Changes to a minibinder against a DUF4188 domain-containing protein

Target, a DUF4188 domain-containing protein: MTEITEERVAAELEGDFVVFRIGMRVHRLWKVHKWFPIFRGMAKMLDELESDPDSGLLAYDTNLGIRNHEFVQYWESFEKLREYALDPEARHAPAMKWTNRIIEESDAVGIWHETYLVRGDEYETIYHNMPATGLGKAGTLHPATGLRKTATGRLGETGDTDGVASEHQ

Starting binder: MSFEELEALLNKYFGGDEKLVEFFLDLFKKAFENGSPKEREKIKSKFKEMIEFLKNNKKYREKLLREAAGFFDEIEEEE

Here is the predicted structure of the unmutated complex.
């Protein structure tokens, strides 16, 4: 049974970190021979990263659909993410070349990613009645009380608390 | 692998998930019919690999089941 935290909690991670979203869209579902190897390659890369305590991967979530599949990754640094992505001896390097060829040769599948460099003081999170999710798997969970009650407080904005608080009551 | 063999495997591993079985059978039929003769062997191979992956990876199977149920409902509403 998945463990649910019934109280409101906020996740905090010391220092800067990286959010890396990578995904695919299956344009032609019937072309399984084109898109399934890409999906399996992404799953294998995450298995590889999970097995390496020095990889720099802190946590990830998997969001699967019929056509759209996404892996949301939390990394300790961009340097670690780049080291993994550029390592020619990593198990995923042949899959990357094959993926690029498939994208160029067919309209069966698309691939995308987004990378966000997050400064330690420029985010906030809130989870209520949730299992460990996202940054909540990578960082430390704190009760959302006191200064953590509001998004402004979680962001550390001291000069604007009265305005925001009066709007929300 | 024949269509009958695929149906047997799907029912053996996923028989309690009728929408999932139906989803894969329809997908295989479409893939086999649209694929060239050369592509058909690759398609059969990748379907077998996909079924084995889902059999061995419950977390992915469970997520796909939820999406397959919603996918059919969404299509019906749009028509």
């Amino acid at each position: 049974m998945t463990e649910i935290t019934e109280e409101r909690v906020a996740a905090e991670l010391e220092g800067d970190f990286v959010v890396f979203r990578i995904g695919m869209r299956v344009h032609r579902l019937w072309k399984v021979h084109k898109w399934f190897p890409i999906f399996r390659g992404m799953a294998k890369m995450l298995d590889e990263l999970e097995s390496d305590p020095d990889s720099g991967l802190l946590a990830y979530d998997t969001n699967l659909g019929i056509r759209n599949h996404e892996f949301v990754q939390y990394w300790e640094s961009f340097e670690k993410l780049r080291e993994y992505a550029l390592d020619p001896e990593a198990r995923h390097a042949p899959a990357m070349k094959w993926t690029n060829r498939i994208i160029e040769e067919s309209d069966a599948v698309g691939i995308w990613h987004e990378t966000y460099l997050v400064r330690g003081d420029e985010y906030e999170t809130i989870y209520h009645n949730m299992p460990a999710t996202g940054l909540g798997k990578a960082g430390t969970l704190h009760p959302a009380t006191g200064l953590r009650k509001t998004a402004t407080g979680r962001l550390g904005e001291t000069g604007d608390t009265d305005g925001v608080a009066s709007e929300h009551q | 692998m024949s269509f009958e063999e695929l149906e047997a495997l799907l029912n053996k591993y996923f028989g309690g998930d009728e929408k999932l079985v139906e989803f894969f059978l329809d997908l295989f039929k479409k893939a086999f019919e649209n694929g060239s003769p050369k592509e058909r062997e690759k398609i059969k191979s990748k379907f077998k690999e996909m079924i084995e992956f889902l059999k061995n990876n419950k977390k992915y199977r469970e997520k796909l089941l939820r999406e397959a149920a919603g996918f059919f409902d969404e299509i019906e509403e749009e028509e």

All structures and binding outcomes here come from a model's prediction of each variant's interface, and none is measured.

Trial 1 changes the binder by p.Ile43Val and p.Glu49Thr, and scores far below the start. Originally, binder Ile43 rests against target Trp30 and His33, and Glu49, also in helix 3, forms a salt bridge with target Arg40. The variant has no reliable placement, perhaps because it gives up both hydrophobic bulk and a charge pair.

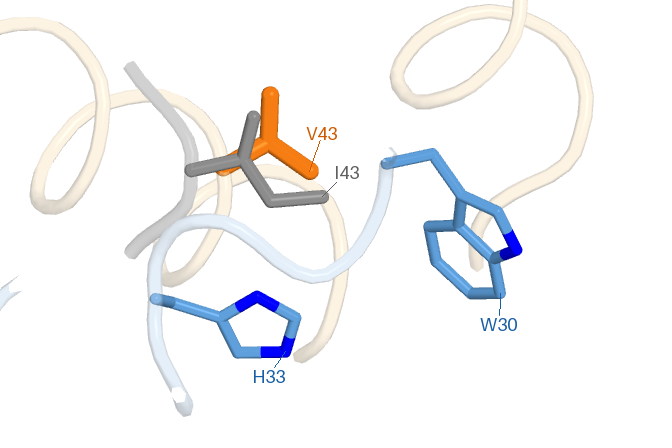
Binder p.Ile43Val overlaid on the earlier pose, with the old side chain gray, the new one orange, and target Trp30 and His33 blue. Dashes in these pictures mark polar contacts in a single prediction; some don't hold up in repeat predictions, and the text doesn't count them.

Trial 2, p.Ile43Phe with p.Phe53Asp, comes out far behind in the prediction, with no dependable pose. Binder Phe53 normally covers target Phe36, Phe39 and Ala43. Aspartate probably suits that nonpolar patch poorly, though the larger ring at binder position 43 may also contribute.

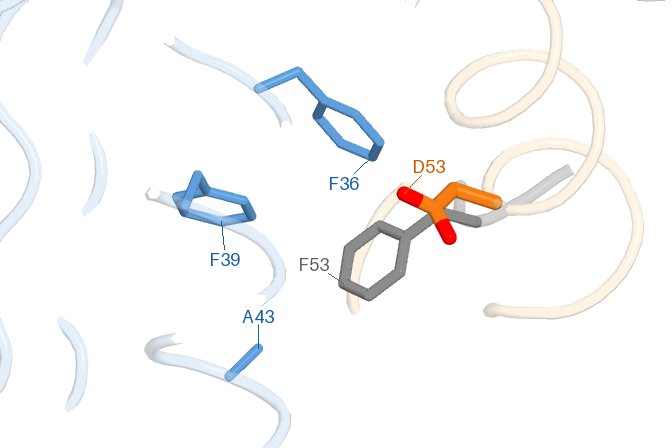
Binder p.Phe53Asp overlaid on the earlier pose, beside target Phe36, Phe39 and Ala43.

In trial 3, p.Lys30Val and p.Ile43Met sharply reduce predicted binding. Both original side chains touch target Trp30, so the pair may disturb the packing around its ring. The variant's position is too uncertain to confirm this.

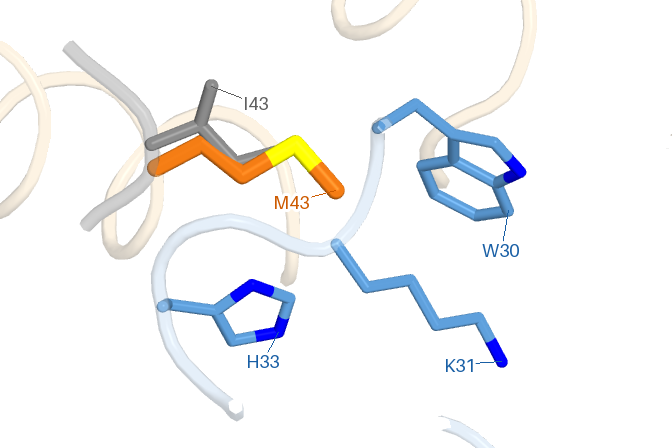
Binder p.Ile43Met with target Trp30, Lys31 and His33.

Trial 4 combines p.Asn34Ala with p.Ala68Gly and scores far below the start. Binder Asn34 lies against target Trp30, while binder Ala68 has no consistent partner. No trustworthy pose emerges; lost packing and a helix 4 loosened by glycine are both plausible causes.

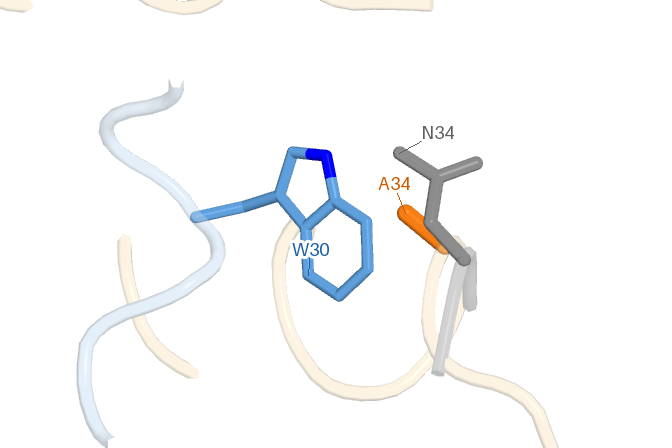
Binder p.Asn34Ala beside target Trp30.

Trial 5, p.Gly35Ser with p.Glu79Asp, comes out ahead in the prediction and becomes the working design. Binder loop position 35 only grazes target Trp30 either way. At the binder's tail, Glu79 has no steady contact, whereas Asp79 lies against target Arg28, Leu29 and Trp30, hydrogen bonds to the backbone of the latter two, and forms a salt bridge with target Arg67. The shorter acid may anchor the tail, although its effect cannot be separated from the serine's.

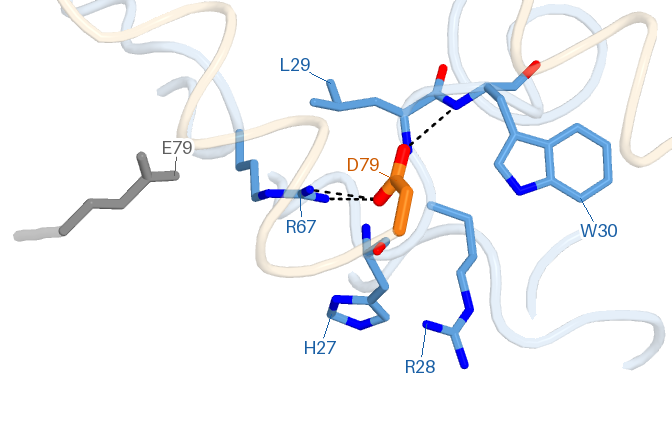
Binder p.Glu79Asp near target Arg28, Leu29, Trp30 and Arg67, with the old binder overlaid on the new pose.

With p.Asn34Arg and p.Phe47His, trial 6 scores far below the working design. The two positions keep their respective target partners, Trp30 and Val32, but binder Ile43 loses target Trp30 and binder Glu74 loses target Ile66. Polar histidine may be a poor substitute for phenylalanine against a valine, but either change could be responsible.

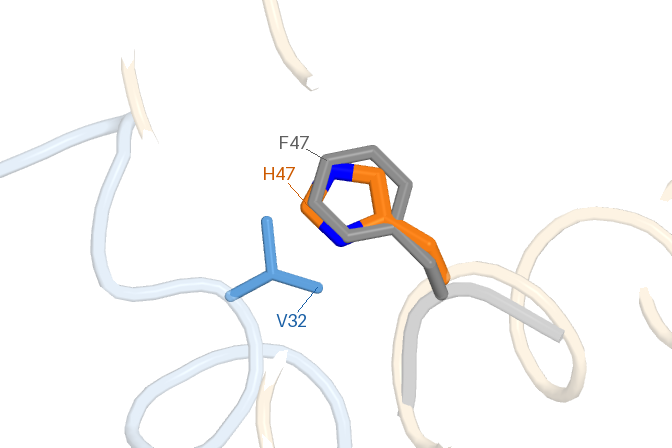
Binder p.Phe47His beside target Val32.

Trial 7 introduces p.Glu49Trp and p.Glu74Leu, and predicted binding is greatly reduced. The glutamates' salt bridges to target Arg40 and Arg67 disappear, and the binder docks differently, with its Trp49 on target Lys31 and its Leu74 on target Ala43 and Asp47. One or both charge pairs may help set its orientation.

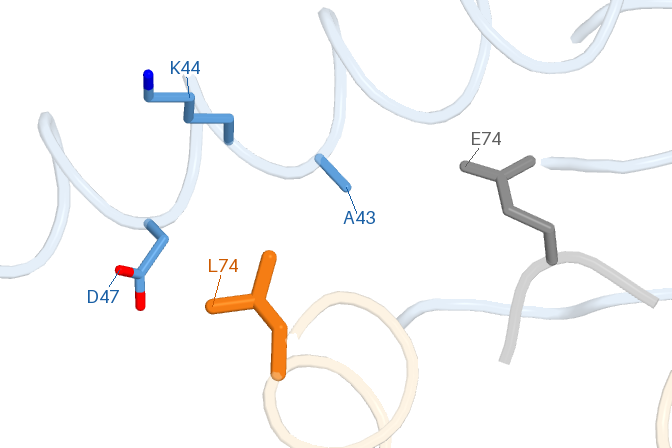
Binder p.Glu74Leu near target Ala43, Lys44 and Asp47, with the old binder overlaid on the new pose.

Trial 8 pairs p.Glu74Leu with p.Glu78Met, leaves predicted binding about unchanged, and is not kept. Binder Leu74 has no steady contact, and binder Met78 merely brushes target Arg67 where glutamate bridged to target Arg25 and Arg67. These salt bridges appear dispensable, which points toward p.Glu49Trp as the main problem in trial 7.

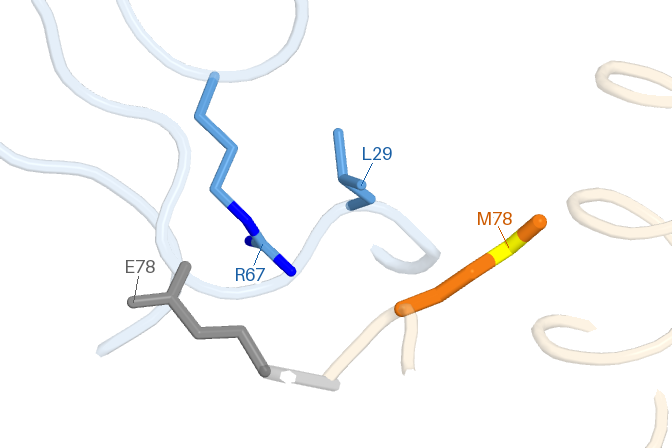
Binder p.Glu78Met near target Leu29 and Arg67, with the old binder overlaid on the new pose.

Trial 9, p.Leu27Met with p.Ile43Tyr, falls far behind in the prediction. In the working design, Leu27 in helix 2 meets target Leu29 and Trp30, sharing the tryptophan with binder Ile43. Tyrosine may be too bulky here, but the variant cannot be placed reliably enough to tell.

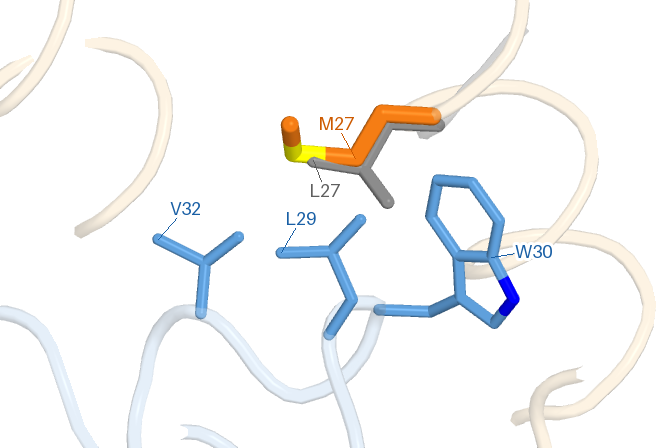
Binder p.Leu27Met with target Leu29, Trp30 and Val32.

In trial 10, p.Ala31Val with p.Ile43Thr scores far below the working design. Binder Val31 retains target Trp30, but binder Thr43 leaves it, touching target Val32 and hydrogen bonding to target His33. Binder Leu27 and Lys30 also lose the tryptophan. The new hydrogen bond apparently cannot make up for the lost packing.

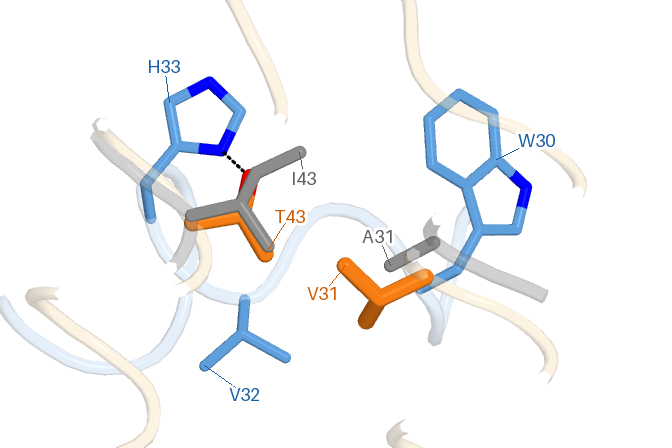
Binder p.Ile43Thr and p.Ala31Val with target Trp30, Val32 and His33.

Trial 11 makes p.Glu49Arg and p.Phe71Glu, and predicted binding drops steeply. No credible pose remains. Both changes look chemically mismatched: one puts a positive charge where the binder paired with target Arg40, and the other puts an acid where a ring covered target Ile66.

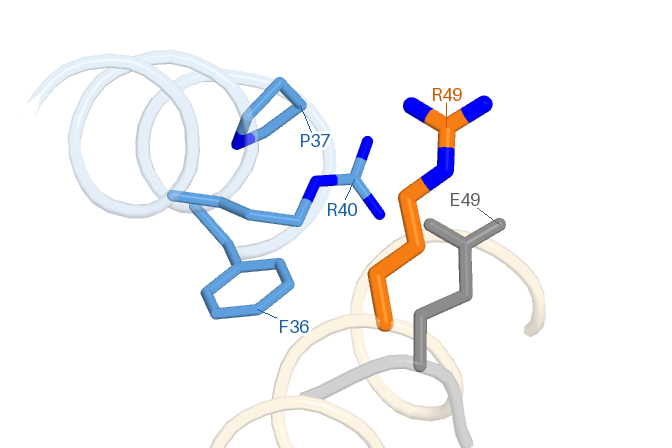
Binder p.Glu49Arg overlaid on the earlier pose, beside target Phe36, Pro37 and Arg40.

Trial 12, p.Leu27Met with p.Glu67Tyr, comes out behind in the prediction. Binder Met27 keeps target Leu29 but trades Trp30 for Val32. In binder helix 4, Tyr67 spreads across target Leu64, Gly65 and Ile66, where glutamate touched only the glycine. Losses elsewhere may outweigh this wider contact, as binder Ile43 leaves target Trp30 and binder Glu74 loses its bonds to target Arg67.

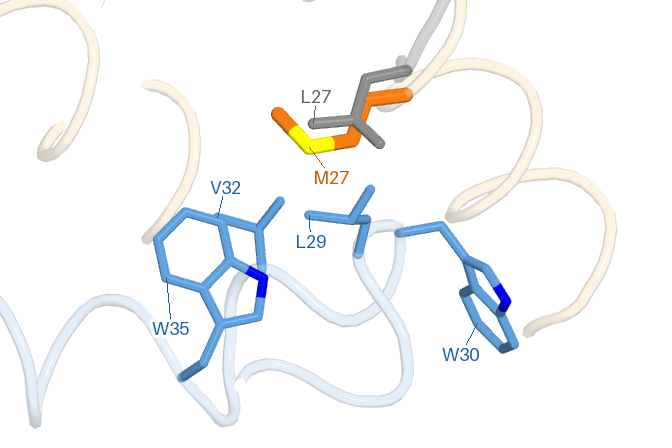
Binder p.Leu27Met with target Leu29, Trp30, Val32 and Trp35.

Trial 13 combines p.Phe24Ile with p.Tyr60Trp and scores far above the working design, which it replaces. Binder position 24 has no steady target contact before or after. Binder Trp60 keeps the tyrosine's target partners Ala43 and Thr62, exchanges Phe39 and Leu64 for Leu46, Asp47 and Phe71, and hydrogen bonds to that aspartate. Binder Glu67 also gains a hydrogen bond to target Thr62. A broad ring with an NH donor plausibly suits this partly nonpolar, partly acidic site, though binder Ile24 could help indirectly.

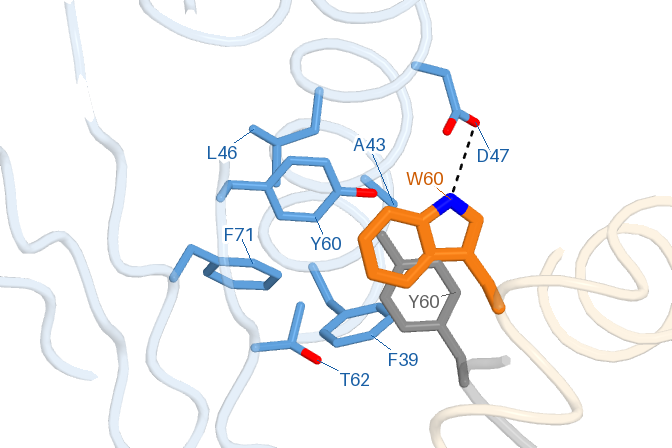
Binder p.Tyr60Trp among target Phe39, Ala43, Leu46, Asp47, Tyr60, Thr62 and Phe71.

In trial 14, p.Asn34Arg and p.Lys46Thr improve predicted binding, and both are carried forward. Binder Arg34 stays on target Trp30, while binder Thr46 keeps target Val32 and His33 and swaps Pro37 for Phe36. In the starting model the lysine sits near target Arg40, so removing its charge may ease repulsion. Arginine's presence in this gain also suggests that p.Phe47His was the liability in trial 6.

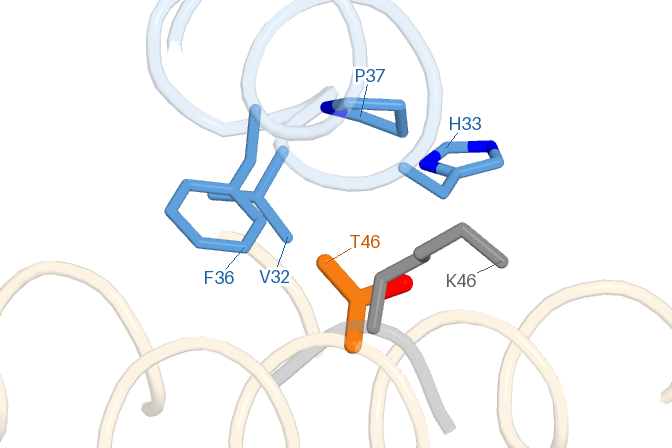
Binder p.Lys46Thr with target Val32, His33, Phe36 and Pro37.

Trial 15, p.Ala31Asn with p.Glu67Val, scores below the working design. Where alanine simply rested on target Trp30, binder Asn31 hydrogen bonds to the target backbone at Trp30, Val32 and His33. Binder Val67 touches only target Gly65, giving up glutamate's hydrogen bonds to target Thr62 and the Leu64 backbone. That loss, or the cost of burying asparagine, may explain the decline.

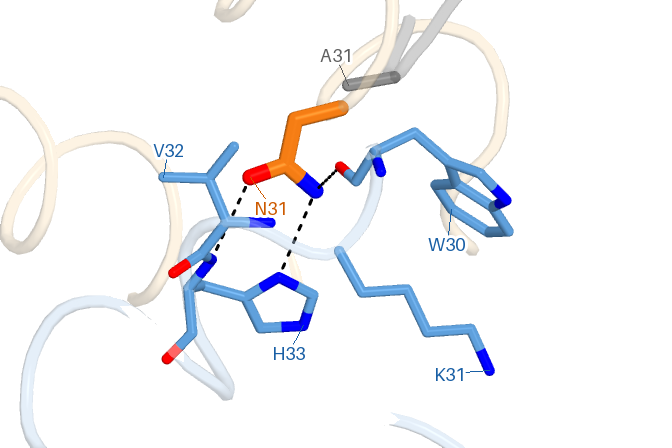
Binder p.Ala31Asn with target Trp30, Lys31, Val32 and His33.

With p.Met50Leu and p.Ile51Ala, trial 16 comes out about level in the prediction and is not adopted. Binder Leu50 keeps target Phe36 but loses Val32, and binder position 51 has no regular partner in either form. Leucine seems to supply enough nonpolar surface here.

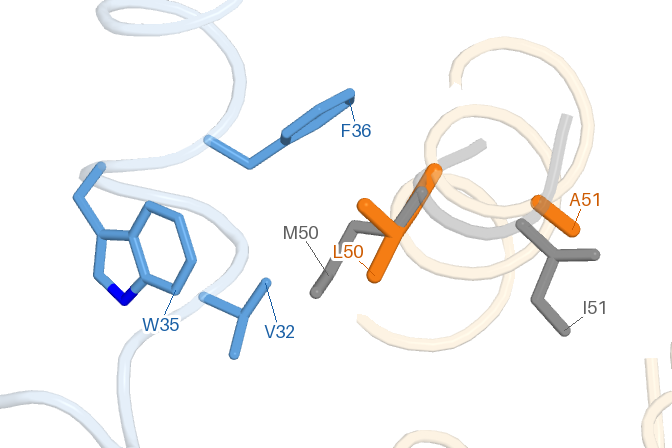
Binder p.Met50Leu and p.Ile51Ala with target Val32, Trp35 and Phe36.

Trial 17 makes p.Leu27Val and p.Glu67Gln; predicted binding is essentially unchanged, and the working design stays. Binder Val27 only skims target Leu29, Trp30 and Val32, so leucine's closer packing appears optional. Binder Gln67 still hydrogen bonds to target Thr62 and the Leu64 backbone, suggesting that these bonds matter more than the charge.

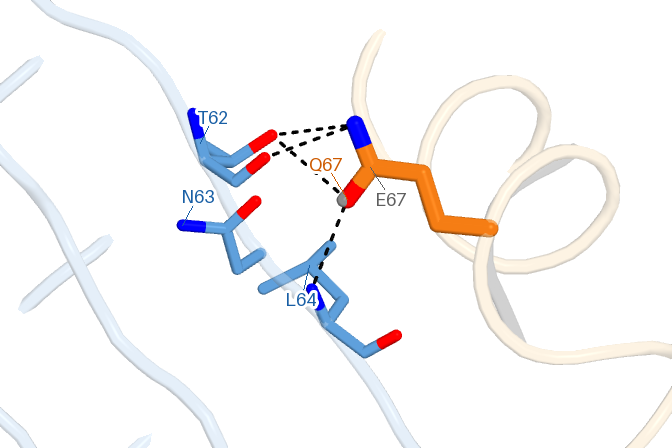
Binder p.Glu67Gln with target Thr62, Asn63 and Leu64.

In trial 18, p.Glu39Asp and p.Lys42Leu reduce predicted binding. In binder helix 3, Asp39 keeps a faint contact with target His33 but not Trp30, and Leu42 rests on that histidine as lysine did. Binder Ala31 loses target Trp30. These small shifts do not clearly explain the result.

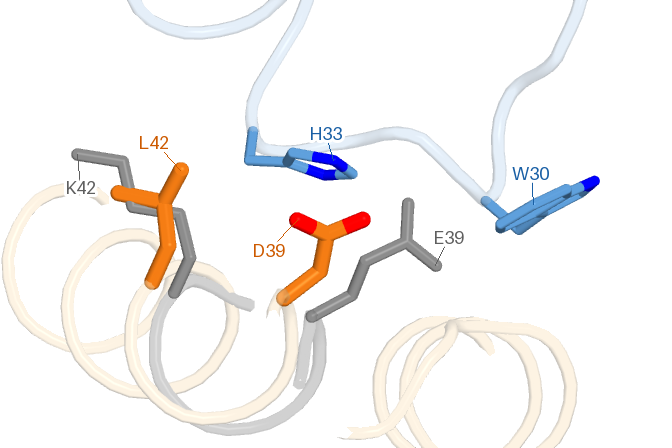
Binder p.Lys42Leu and p.Glu39Asp with target Trp30 and His33.

The best design overall comes from trial 14 and scores far above the start in the prediction. It carries p.Phe24Ile, p.Asn34Arg, p.Gly35Ser, p.Lys46Thr, p.Tyr60Trp and p.Glu79Asp.

Final binder: MSFEELEALLNKYFGGDEKLVEFILDLFKKAFERSSPKEREKIKSTFKEMIEFLKNNKKWREKLLREAAGFFDEIEEED

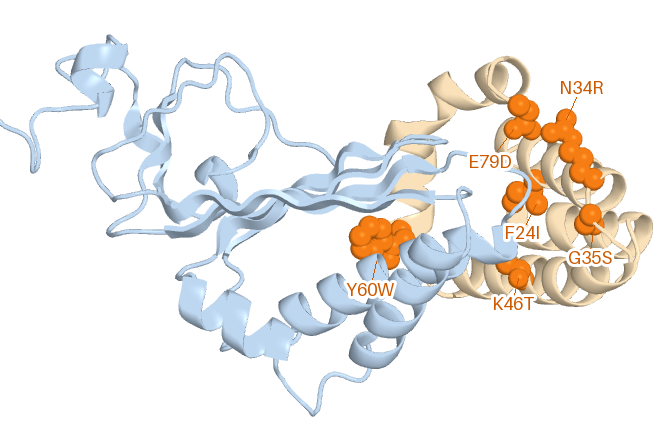
The final complex, with the target pale blue, the binder pale orange, and side chains that differ from the start as orange spheres.

The predictions favor a binder with a largely nonpolar face: Ile43 by target His33, Phe47 on target Val32, methionine or leucine at position 50 on target Phe36, Phe53 across target Phe36, Phe39 and Ala43, and Phe71 on target Ile66. They also favor binder Trp60 reaching target Leu46, Asp47 and Phe71, a small neutral threonine at binder position 46, and binder Ala31 and Arg34 against target Trp30. The preferred polar groups are binder Glu49 opposite target Arg40, glutamate or glutamine at binder position 67 bonding to target Thr62 and Leu64, and binder Asp79 by target Arg67. The acids at binder positions 74 and 78 appear replaceable.

Because every change comes paired with another, these preferences are inferences. On that footing, the predictions argue against replacing binder Ile43 or Glu49, putting polar or charged residues in place of binder Phe47, Phe53 or Phe71, and swapping the flexible polar side chain at binder position 67 for valine or tyrosine.